# Side-chain replacements in a nanobody directed at an HMA domain

The target is an HMA domain-containing protein from Lactobacillales: MQKILAEVKDMYCYHCEEDIVEALEKIDGVLLAGADFKHNRLVLAYDEKRFSKTQLSDIVTSVGFTVTRVLEKP

The starting binder is a 118-residue nanobody, numbered sequentially rather than by an antibody scheme: QVQLVEYGGGSVQAGGYLRLSCVASGSISSINTMGWYRQAPGKERELVASIRRGGGPFYADSVKGRFTISRDNAKNTVYLQMNSLKPEDTAVYYCAALSGGREVDFYWGQGTQVTVSS

Structure prediction before any mutation:
Amino acid sequence: MQKILAEVKDMYCYHCEEDIVEALEKIDGVLLAGADFKHNRLVLAYDEKRFSKTQLSDIVTSVGFTVTRVLEKP
Amino acid sequence: QVQLVEYGGGSVQAGGYLRLSCVASGSISSINTMGWYRQAPGKERELVASIRRGGGPFYADSVKGRFTISRDNAKNTVYLQMNSLKPEDTAVYYCAALSGGREVDFYWGQGTQVTVSS
């Protein structure tokens, strides 16, 4: 199990948070996701056997936002 | 650290209901999302429902319309109301939480058994 903190550009409202988190929690291997638009942060826990962190940017882009930085967490 | 303790599991007949609760304690101010997973024998854990701080719930398709997740932030508790239970709902149910502050951490509870007899 791995954890990520990511920065997401132009996330300005709770609706933005809902769109991103819903898209992530549908994906096999994502355990839970959270977002905080006030700090442009996205957090998730995932199973690295079924989800790769390179998928994160694609998923976020698919709902209209951009990942600008990824920080892996221990 | 965050500790999660599940309550409310048990055995019921098909068509019955149960209500699970999960109480969070410890360093809980950073918890963003809480949810419920389940694991049936021989199967992988699957997300059943989740709820963010201040956000609406998410449900797996298999439980929509039958299960309701809710959250009482004053009691640091998440609930799962399970109605119209089916034998296919038989599993160990786990509470889960994701923190989203300075530290990103993921926590599991110990699990509670739910058994639905036909």
């Amino acid at each position: 199990m791995q954890k990520i903190l990511a920065e997401v550009k132009d996330m300005y409202c709770y609706h933005c948070e809902e769109d991103i988190v819903e898209a992530l929690e549908k994906i096999d291997g994502v355990l839970l996701a959270g977002a905080d638009f006030k700090h442009n942060r996205l957090v998730l826990a995932y199973d690295e056997k079924r989800f790769s962190k390179t998928q994160l940017s694609d998923i976020v882009t698919s709902v209209g936002f951009t990942v600008t930085r990824v920080l892996e967490k221990p | 650290q965050v500790q999660l303790v599940e309550y409310g599991g048990g055995s019921v007949q098909a068509g019955g209901y149960l209500r699970l609760s999960c109480v969070a304690s410890g360093s809980i101010s950073s918890i963003n999302t809480m949810g419920w997973y389940r694991q049936a024998p021989g199967k992988e854990r699957e997300l059943v429902a989740s709820i963010r701080r201040g956000g609406g719930p998410f449900y797996a398709d298999s439980v929509k319309g039958r299960f309701t997740i809710s959250r009482d932030n004053a009691k640091n508790t998440v609930y799962l109301q399970m109605n119209s239970l089916k034998p296919e709902d038989t599993a160990v149910y786990y509470c889960a939480a994701l923190s989203g502050g300075r530290e990103v951490d993921f926590y599991w509870g110990q699990g509670t058994q739910v058994t639905v007899s036909s």

The site spans strands and a neighbouring helix. The target's strands offer hydrophobic L31, L32, V43 and A45, met largely by the binder's CDR3, and exposed backbone, met by CDR1 and framework Y37. The target's helix presents E17, E18, V21, E22 and E25, a mostly acidic surface, towards CDR2.

All structures and effects on binding described here are computed, not measured. Each candidate derives from the best design so far, called the parent, and its replacements are kept only if it improves on that parent. Residues belong to the binder unless assigned to the target.

## 1. S99V/G100F

Against the parent, S99V/G100F loses on predicted binding. Both CDR3 residues originally graze target V43. V99 makes no steady contact, while F100 covers target G34–D36 and V43. The binder shifts, and N32 and T33 lose their hydrogen bonds to the target backbone, which may outweigh the added packing.

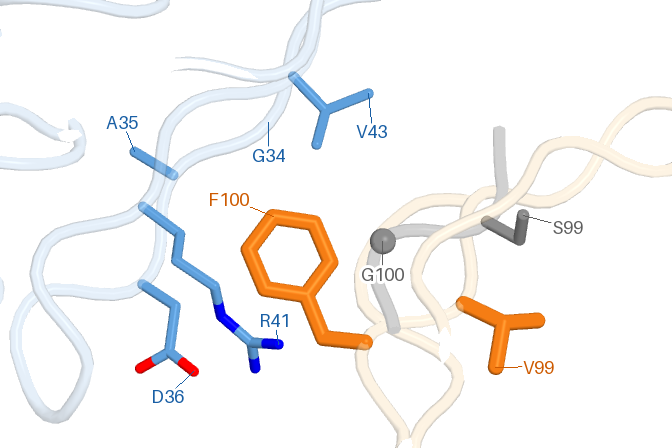
S99V/G100F near target G34–D36, R41 and V43, with old side chains gray, new ones orange and target residues blue. Dashes in these pictures mark polar contacts in a single prediction; the text counts only contacts that most of the models share.

## 2. F58K/D105Q

For F58K/D105Q, the predicted result is a large loss of binding. In the parent, F58 of CDR2 lies against target E22, E25 and K26, and D105 of CDR3 forms a salt bridge with target K3. The candidate cannot be placed reliably, and neither replacement can be blamed alone.

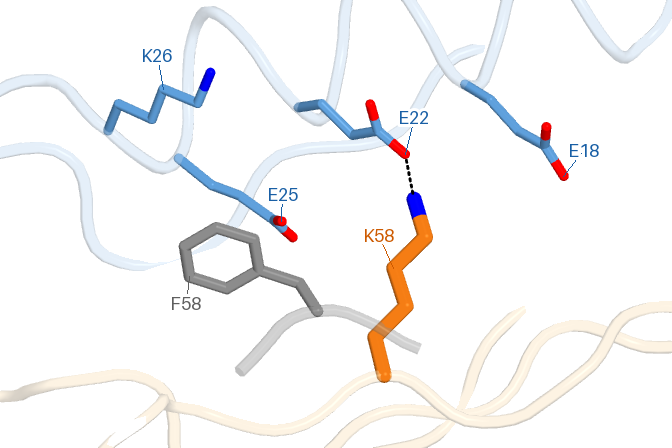
F58K beside target E18, E22, E25 and K26.

## 3. T33S

If T33S were made, binding would be expected to weaken. Serine preserves this CDR1 position's hydrogen bond to the backbone of target A33 but loses the packing against target L32, suggesting that threonine's methyl group contributes.

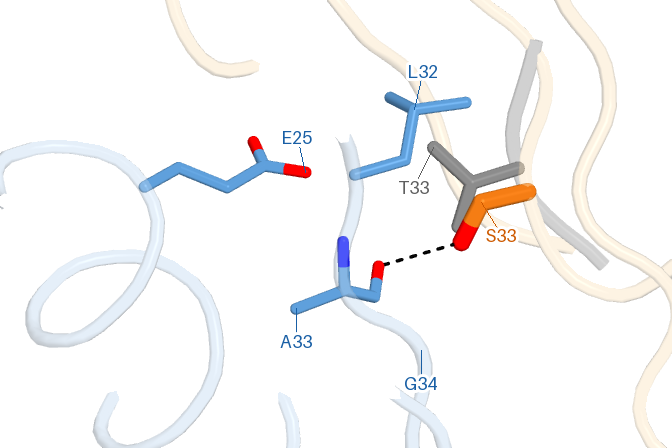
T33S beside target L32, A33 and G34.

## 4. A96G

Carrying A96G, the nanobody is predicted to bind far worse than the parent. A96, at the base of CDR3, only brushes target L32, yet no dependable binding mode remains. That contact explains little; glycine may loosen the loop.

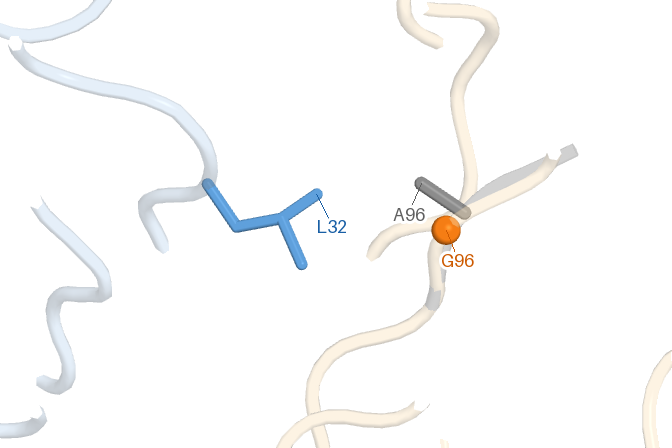
A96G near target L32.

## 5. S50E/L98S

Relative to the parent, S50E/L98S is expected to bind far worse. S50 of CDR2 hydrogen-bonds to target E25, and L98 of CDR3 nestles among target L32, A33, V43 and L44. The new complex is uncertain, but repulsion between glutamates and lost hydrophobic packing are both plausible causes.

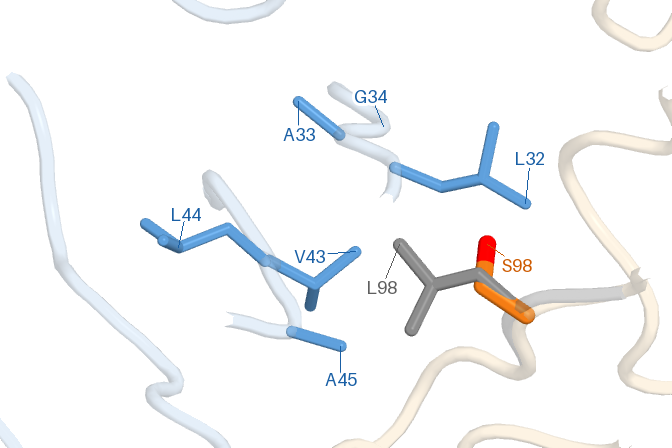
L98S, overlaid on the parent's pose, with target L32, A33, V43 and L44.

## 6. S99L

S99L seems to diminish predicted affinity sharply. S99 only skims target V43, and the leucine variant has no trustworthy placement, so contacts leave the loss unexplained. Together with candidate 1, it suggests that CDR3 accommodates hydrophobic side chains poorly here.

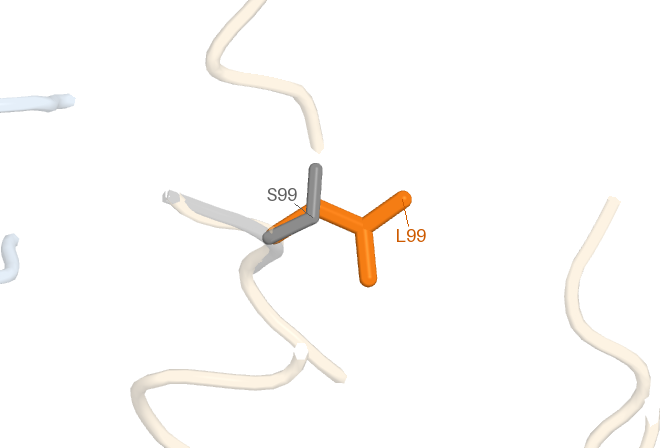
S99L overlaid on the parent's pose, with no target residue near enough to draw.

## 7. N32Y/G100S

Against the parent, N32Y/G100S wins on predicted binding, and it becomes the new parent. In CDR1, Y32 gives up asparagine's hydrogen bond to the backbone of target A35 but extends its packing from target G34 to D36 and V43. S100 settles against target V43, which glycine only grazes. Broader coverage of the strands may explain the gain, although neither replacement is tested alone.

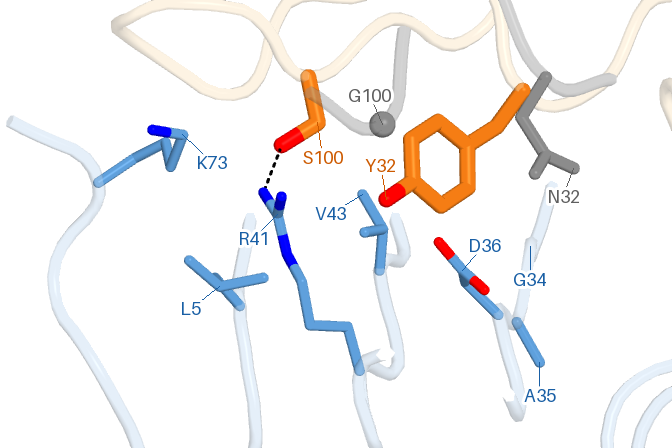
N32Y/G100S beside target G34–D36 and V43.

## 8. S100E/R102Y

When S100E/R102Y is examined, the computed result is weaker binding than the parent's. E100 trades packing on target V43 for a salt bridge with target R41, and Y102 loses arginine's faint contact with target P74. Elsewhere, R52 loses its salt bridges to target E17 and E18. The new charge pair apparently fails to compensate for the other changes.

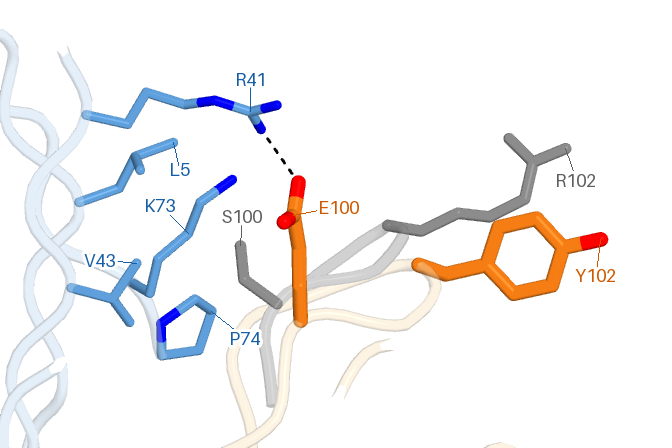
S100E/R102Y near target R41, V43 and P74.

## 9. Y32R/E103G

With Y32R/E103G, binding is predicted to be severely compromised. R32 gains a salt bridge with target D36 and a hydrogen bond to the backbone of target A35, but tyrosine's packing disappears. G103 drops a marginal contact with target P74, while L47 and L98 disengage from target E25 and L44, respectively. Packing may matter more than charge at position 32, though glycine could also unsettle CDR3.

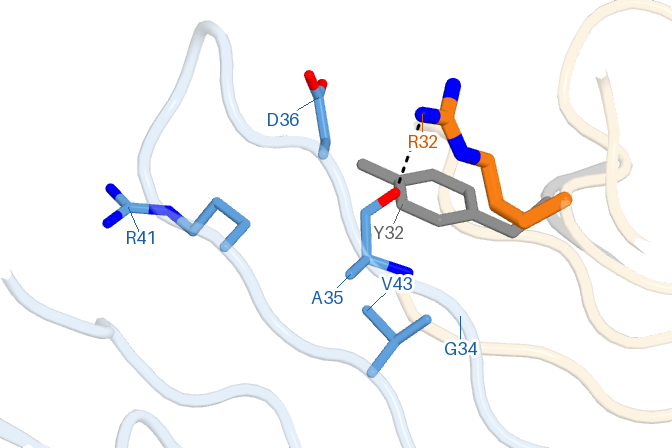
Y32R beside target G34–D36 and V43.

## 10. G54I

Carrying G54I, the nanobody is expected to bind worse than the parent. This CDR2 glycine has no steady partner, whereas isoleucine reaches target Y14, and the G56 backbone gains a hydrogen bond to target E18. These additions do not explain the loss; the turn may need glycine's flexibility.

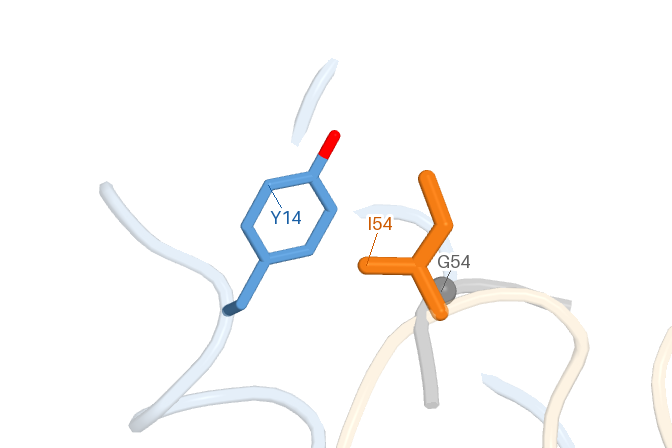
G54I beside target Y14.

## 11. S50W

Relative to the parent, S50W is predicted to bind much more weakly. The serine hydroxyl that bonds to target E25 is gone, and no convincing complex emerges. Tryptophan may be too large to fit against the helix.

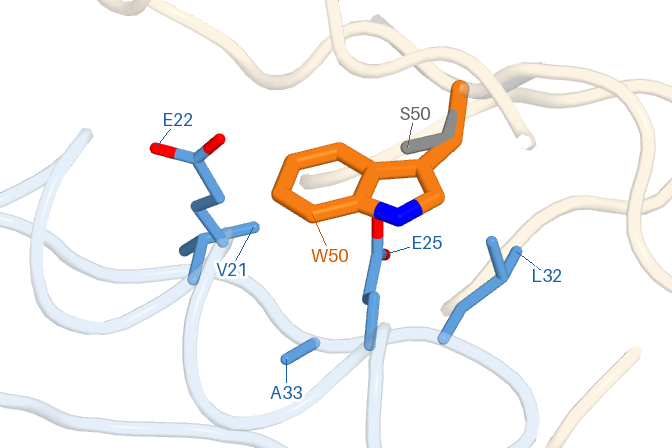
S50W, overlaid on the parent's pose, with target V21, E22 and E25.

## 12. L98A/V104R

L98A/V104R appears to diminish modelled affinity greatly, leaving the binder's position unresolved. Alanine shortens the side chain covering the target's hydrophobic strands, while arginine brings positive charge to where V104 rests on target K3, L5 and V43. Either could be responsible.

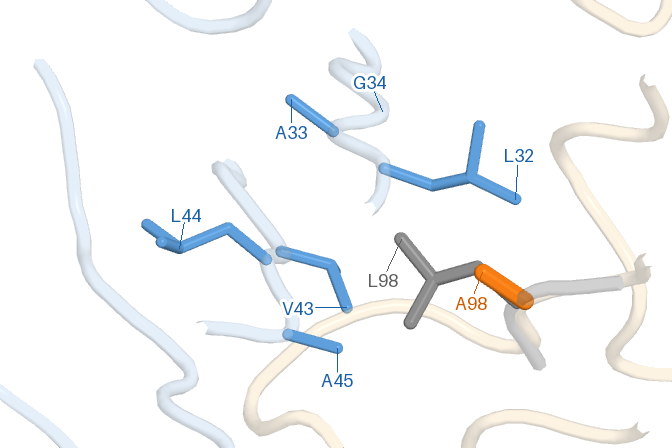
L98A, overlaid on the parent's pose, with target L32, A33, V43 and L44.

## 13. F106W

Against the parent, F106W loses heavily on computed binding. F106 of CDR3 sits among target M1, L31, L32 and A45. Tryptophan yields no reliable arrangement, suggesting that this hydrophobic patch lacks room for a larger ring system.

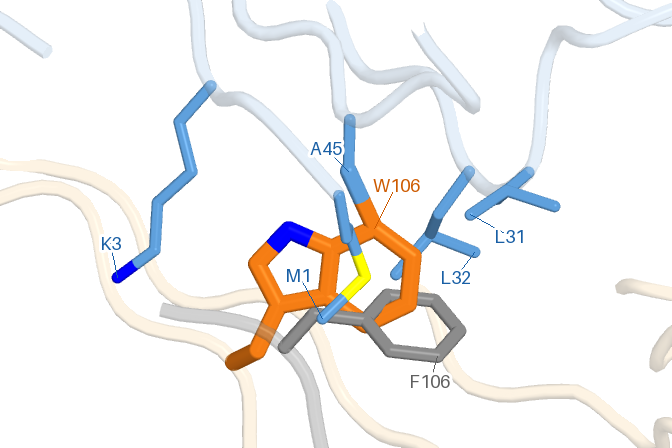
F106W beside target M1, L31, L32 and A45.

## 14. G35H

For G35H, the predicted result is a steep drop in binding. G35 of CDR1 lies just within reach of target L32. The candidate's orientation is uncertain, but histidine plausibly crowds the interface or the nanobody's own fold.

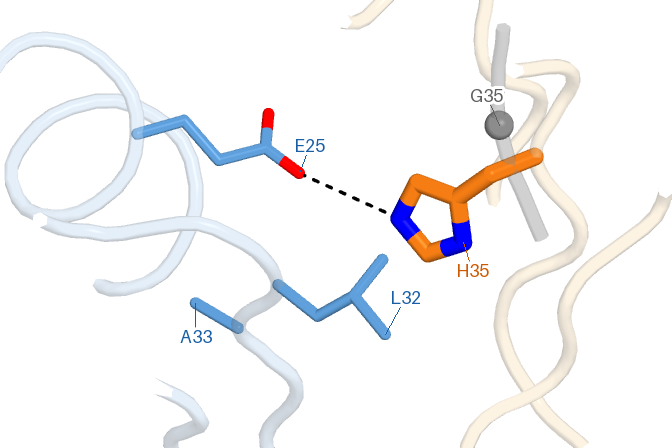
G35H near target E25, L32 and A33.

## 15. R52Y/V104I

If R52Y/V104I were made, binding would be expected to suffer greatly. Y52 keeps contact with target E17 and V21 but lacks arginine's salt bridges to target E17 and E18. I104 retains valine's partners, adding target K73 and a backbone hydrogen bond to target K3. Meanwhile, Y32 bonds to target D36, and L98 leaves target L44. These mixed changes identify no single cause.

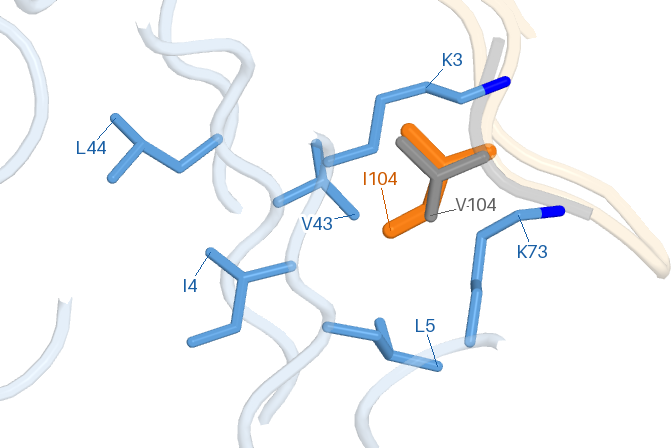
V104I beside target K3, L5, V43 and K73.

## 16. T33H

Carrying T33H, the nanobody is predicted to bind far worse, with no well-defined docking. Threonine touches target L32 and bonds to the backbone of target A33. Since serine also falls short, the position seems to suit a compact, branched side chain.

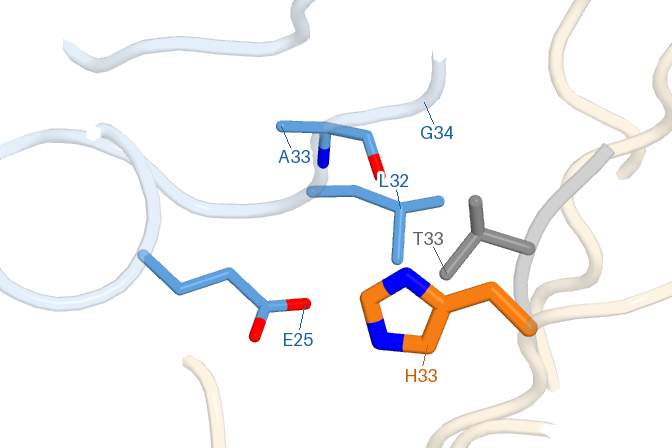
T33H beside target L32, A33 and G34.

## 17. M34V/R102G

Relative to the parent, M34V/R102G is predicted to bind worse. Neither methionine nor valine at CDR1 position 34 steadily contacts the target, and G102 loses only a glancing contact with target P74. The cause may instead lie in internal packing or loop flexibility.

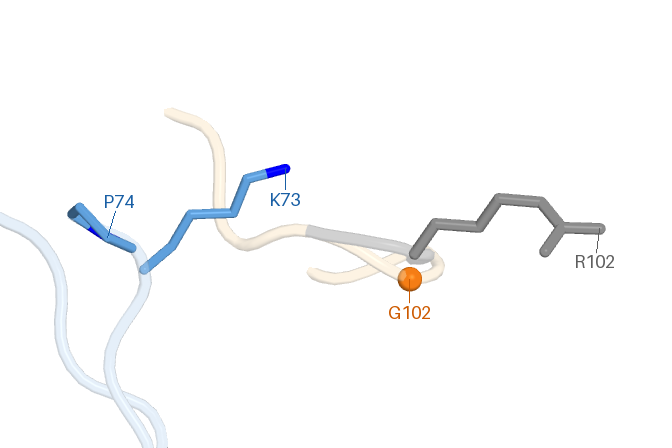
R102G near target K73 and P74.

## 18. L98F/R102F

L98F/R102F seems to reduce computed affinity drastically, and no credible binding geometry remains. L98 lies centrally on the target's strands and R102 at the periphery, so crowding by F98 is a reasonable, though unisolated, explanation.

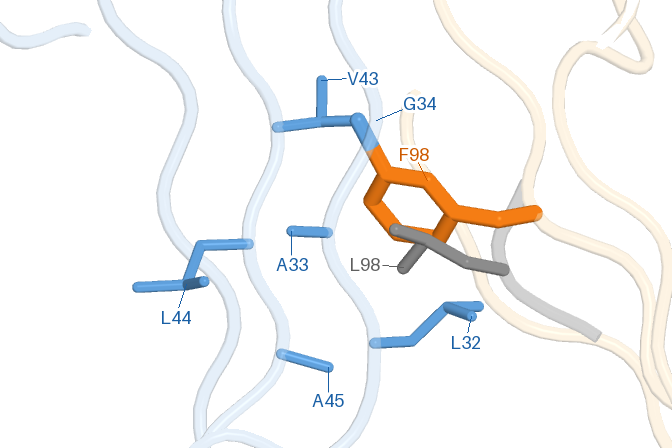
L98F beside target L32, A33, V43 and L44.

## 19. R52Q

Against the parent, R52Q wins on predicted binding by a wide margin, and it is kept. Glutamine gives up the salt bridges to target E17 and E18, maintains packing against target E17 and V21, and hydrogen-bonds to the backbone of target E17. Tyrosine also removes the charge but makes no such bond, so glutamine's compact amide may be what suits this spot.

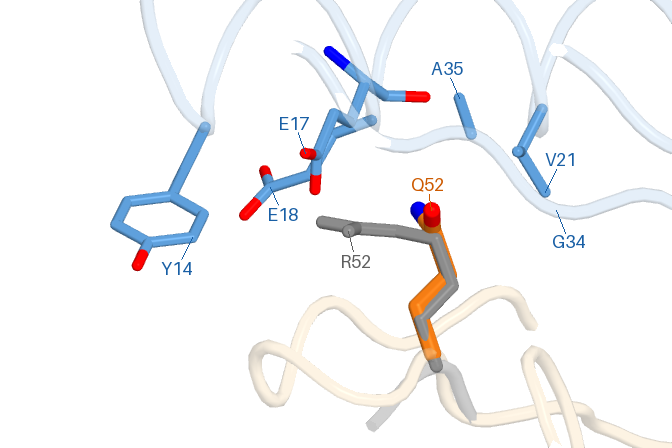
R52Q beside target E17, E18 and V21.

## The resulting design and the target's preferences

The best design carries N32Y/R52Q/G100S and is predicted to bind far better than the starting nanobody, through a confidently modelled interface: QVQLVEYGGGSVQAGGYLRLSCVASGSISSIYTMGWYRQAPGKERELVASIQRGGGPFYADSVKGRFTISRDNAKNTVYLQMNSLKPEDTAVYYCAALSSGREVDFYWGQGTQVTVSS

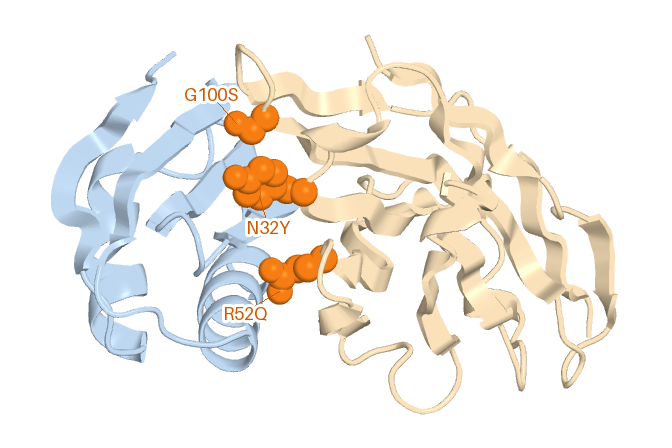
The final complex, with the target pale blue, the binder pale orange and the N32Y/R52Q/G100S side chains as orange spheres.

On the target's strands, the predictions favor closely fitted hydrophobic side chains at L98, V104 and F106, together with the pairing of aromatic Y32 and small S100. T33 and Y37 supply hydrogen bonds to the exposed backbone. Along the acidic helix, they favor neutral hydrogen-bonding groups at S50 and Q52, flanked by packing from L47 and F58.

The predictions argue against extra bulk at positions 33, 35, 50, 54, 99 and 106, and against trimming T33 or A96. Every candidate that replaces L98 also fares far worse, although each carries a second replacement. Added salt bridges are no assurance of stronger predicted binding: this target appears to reward fit more than complementary charge.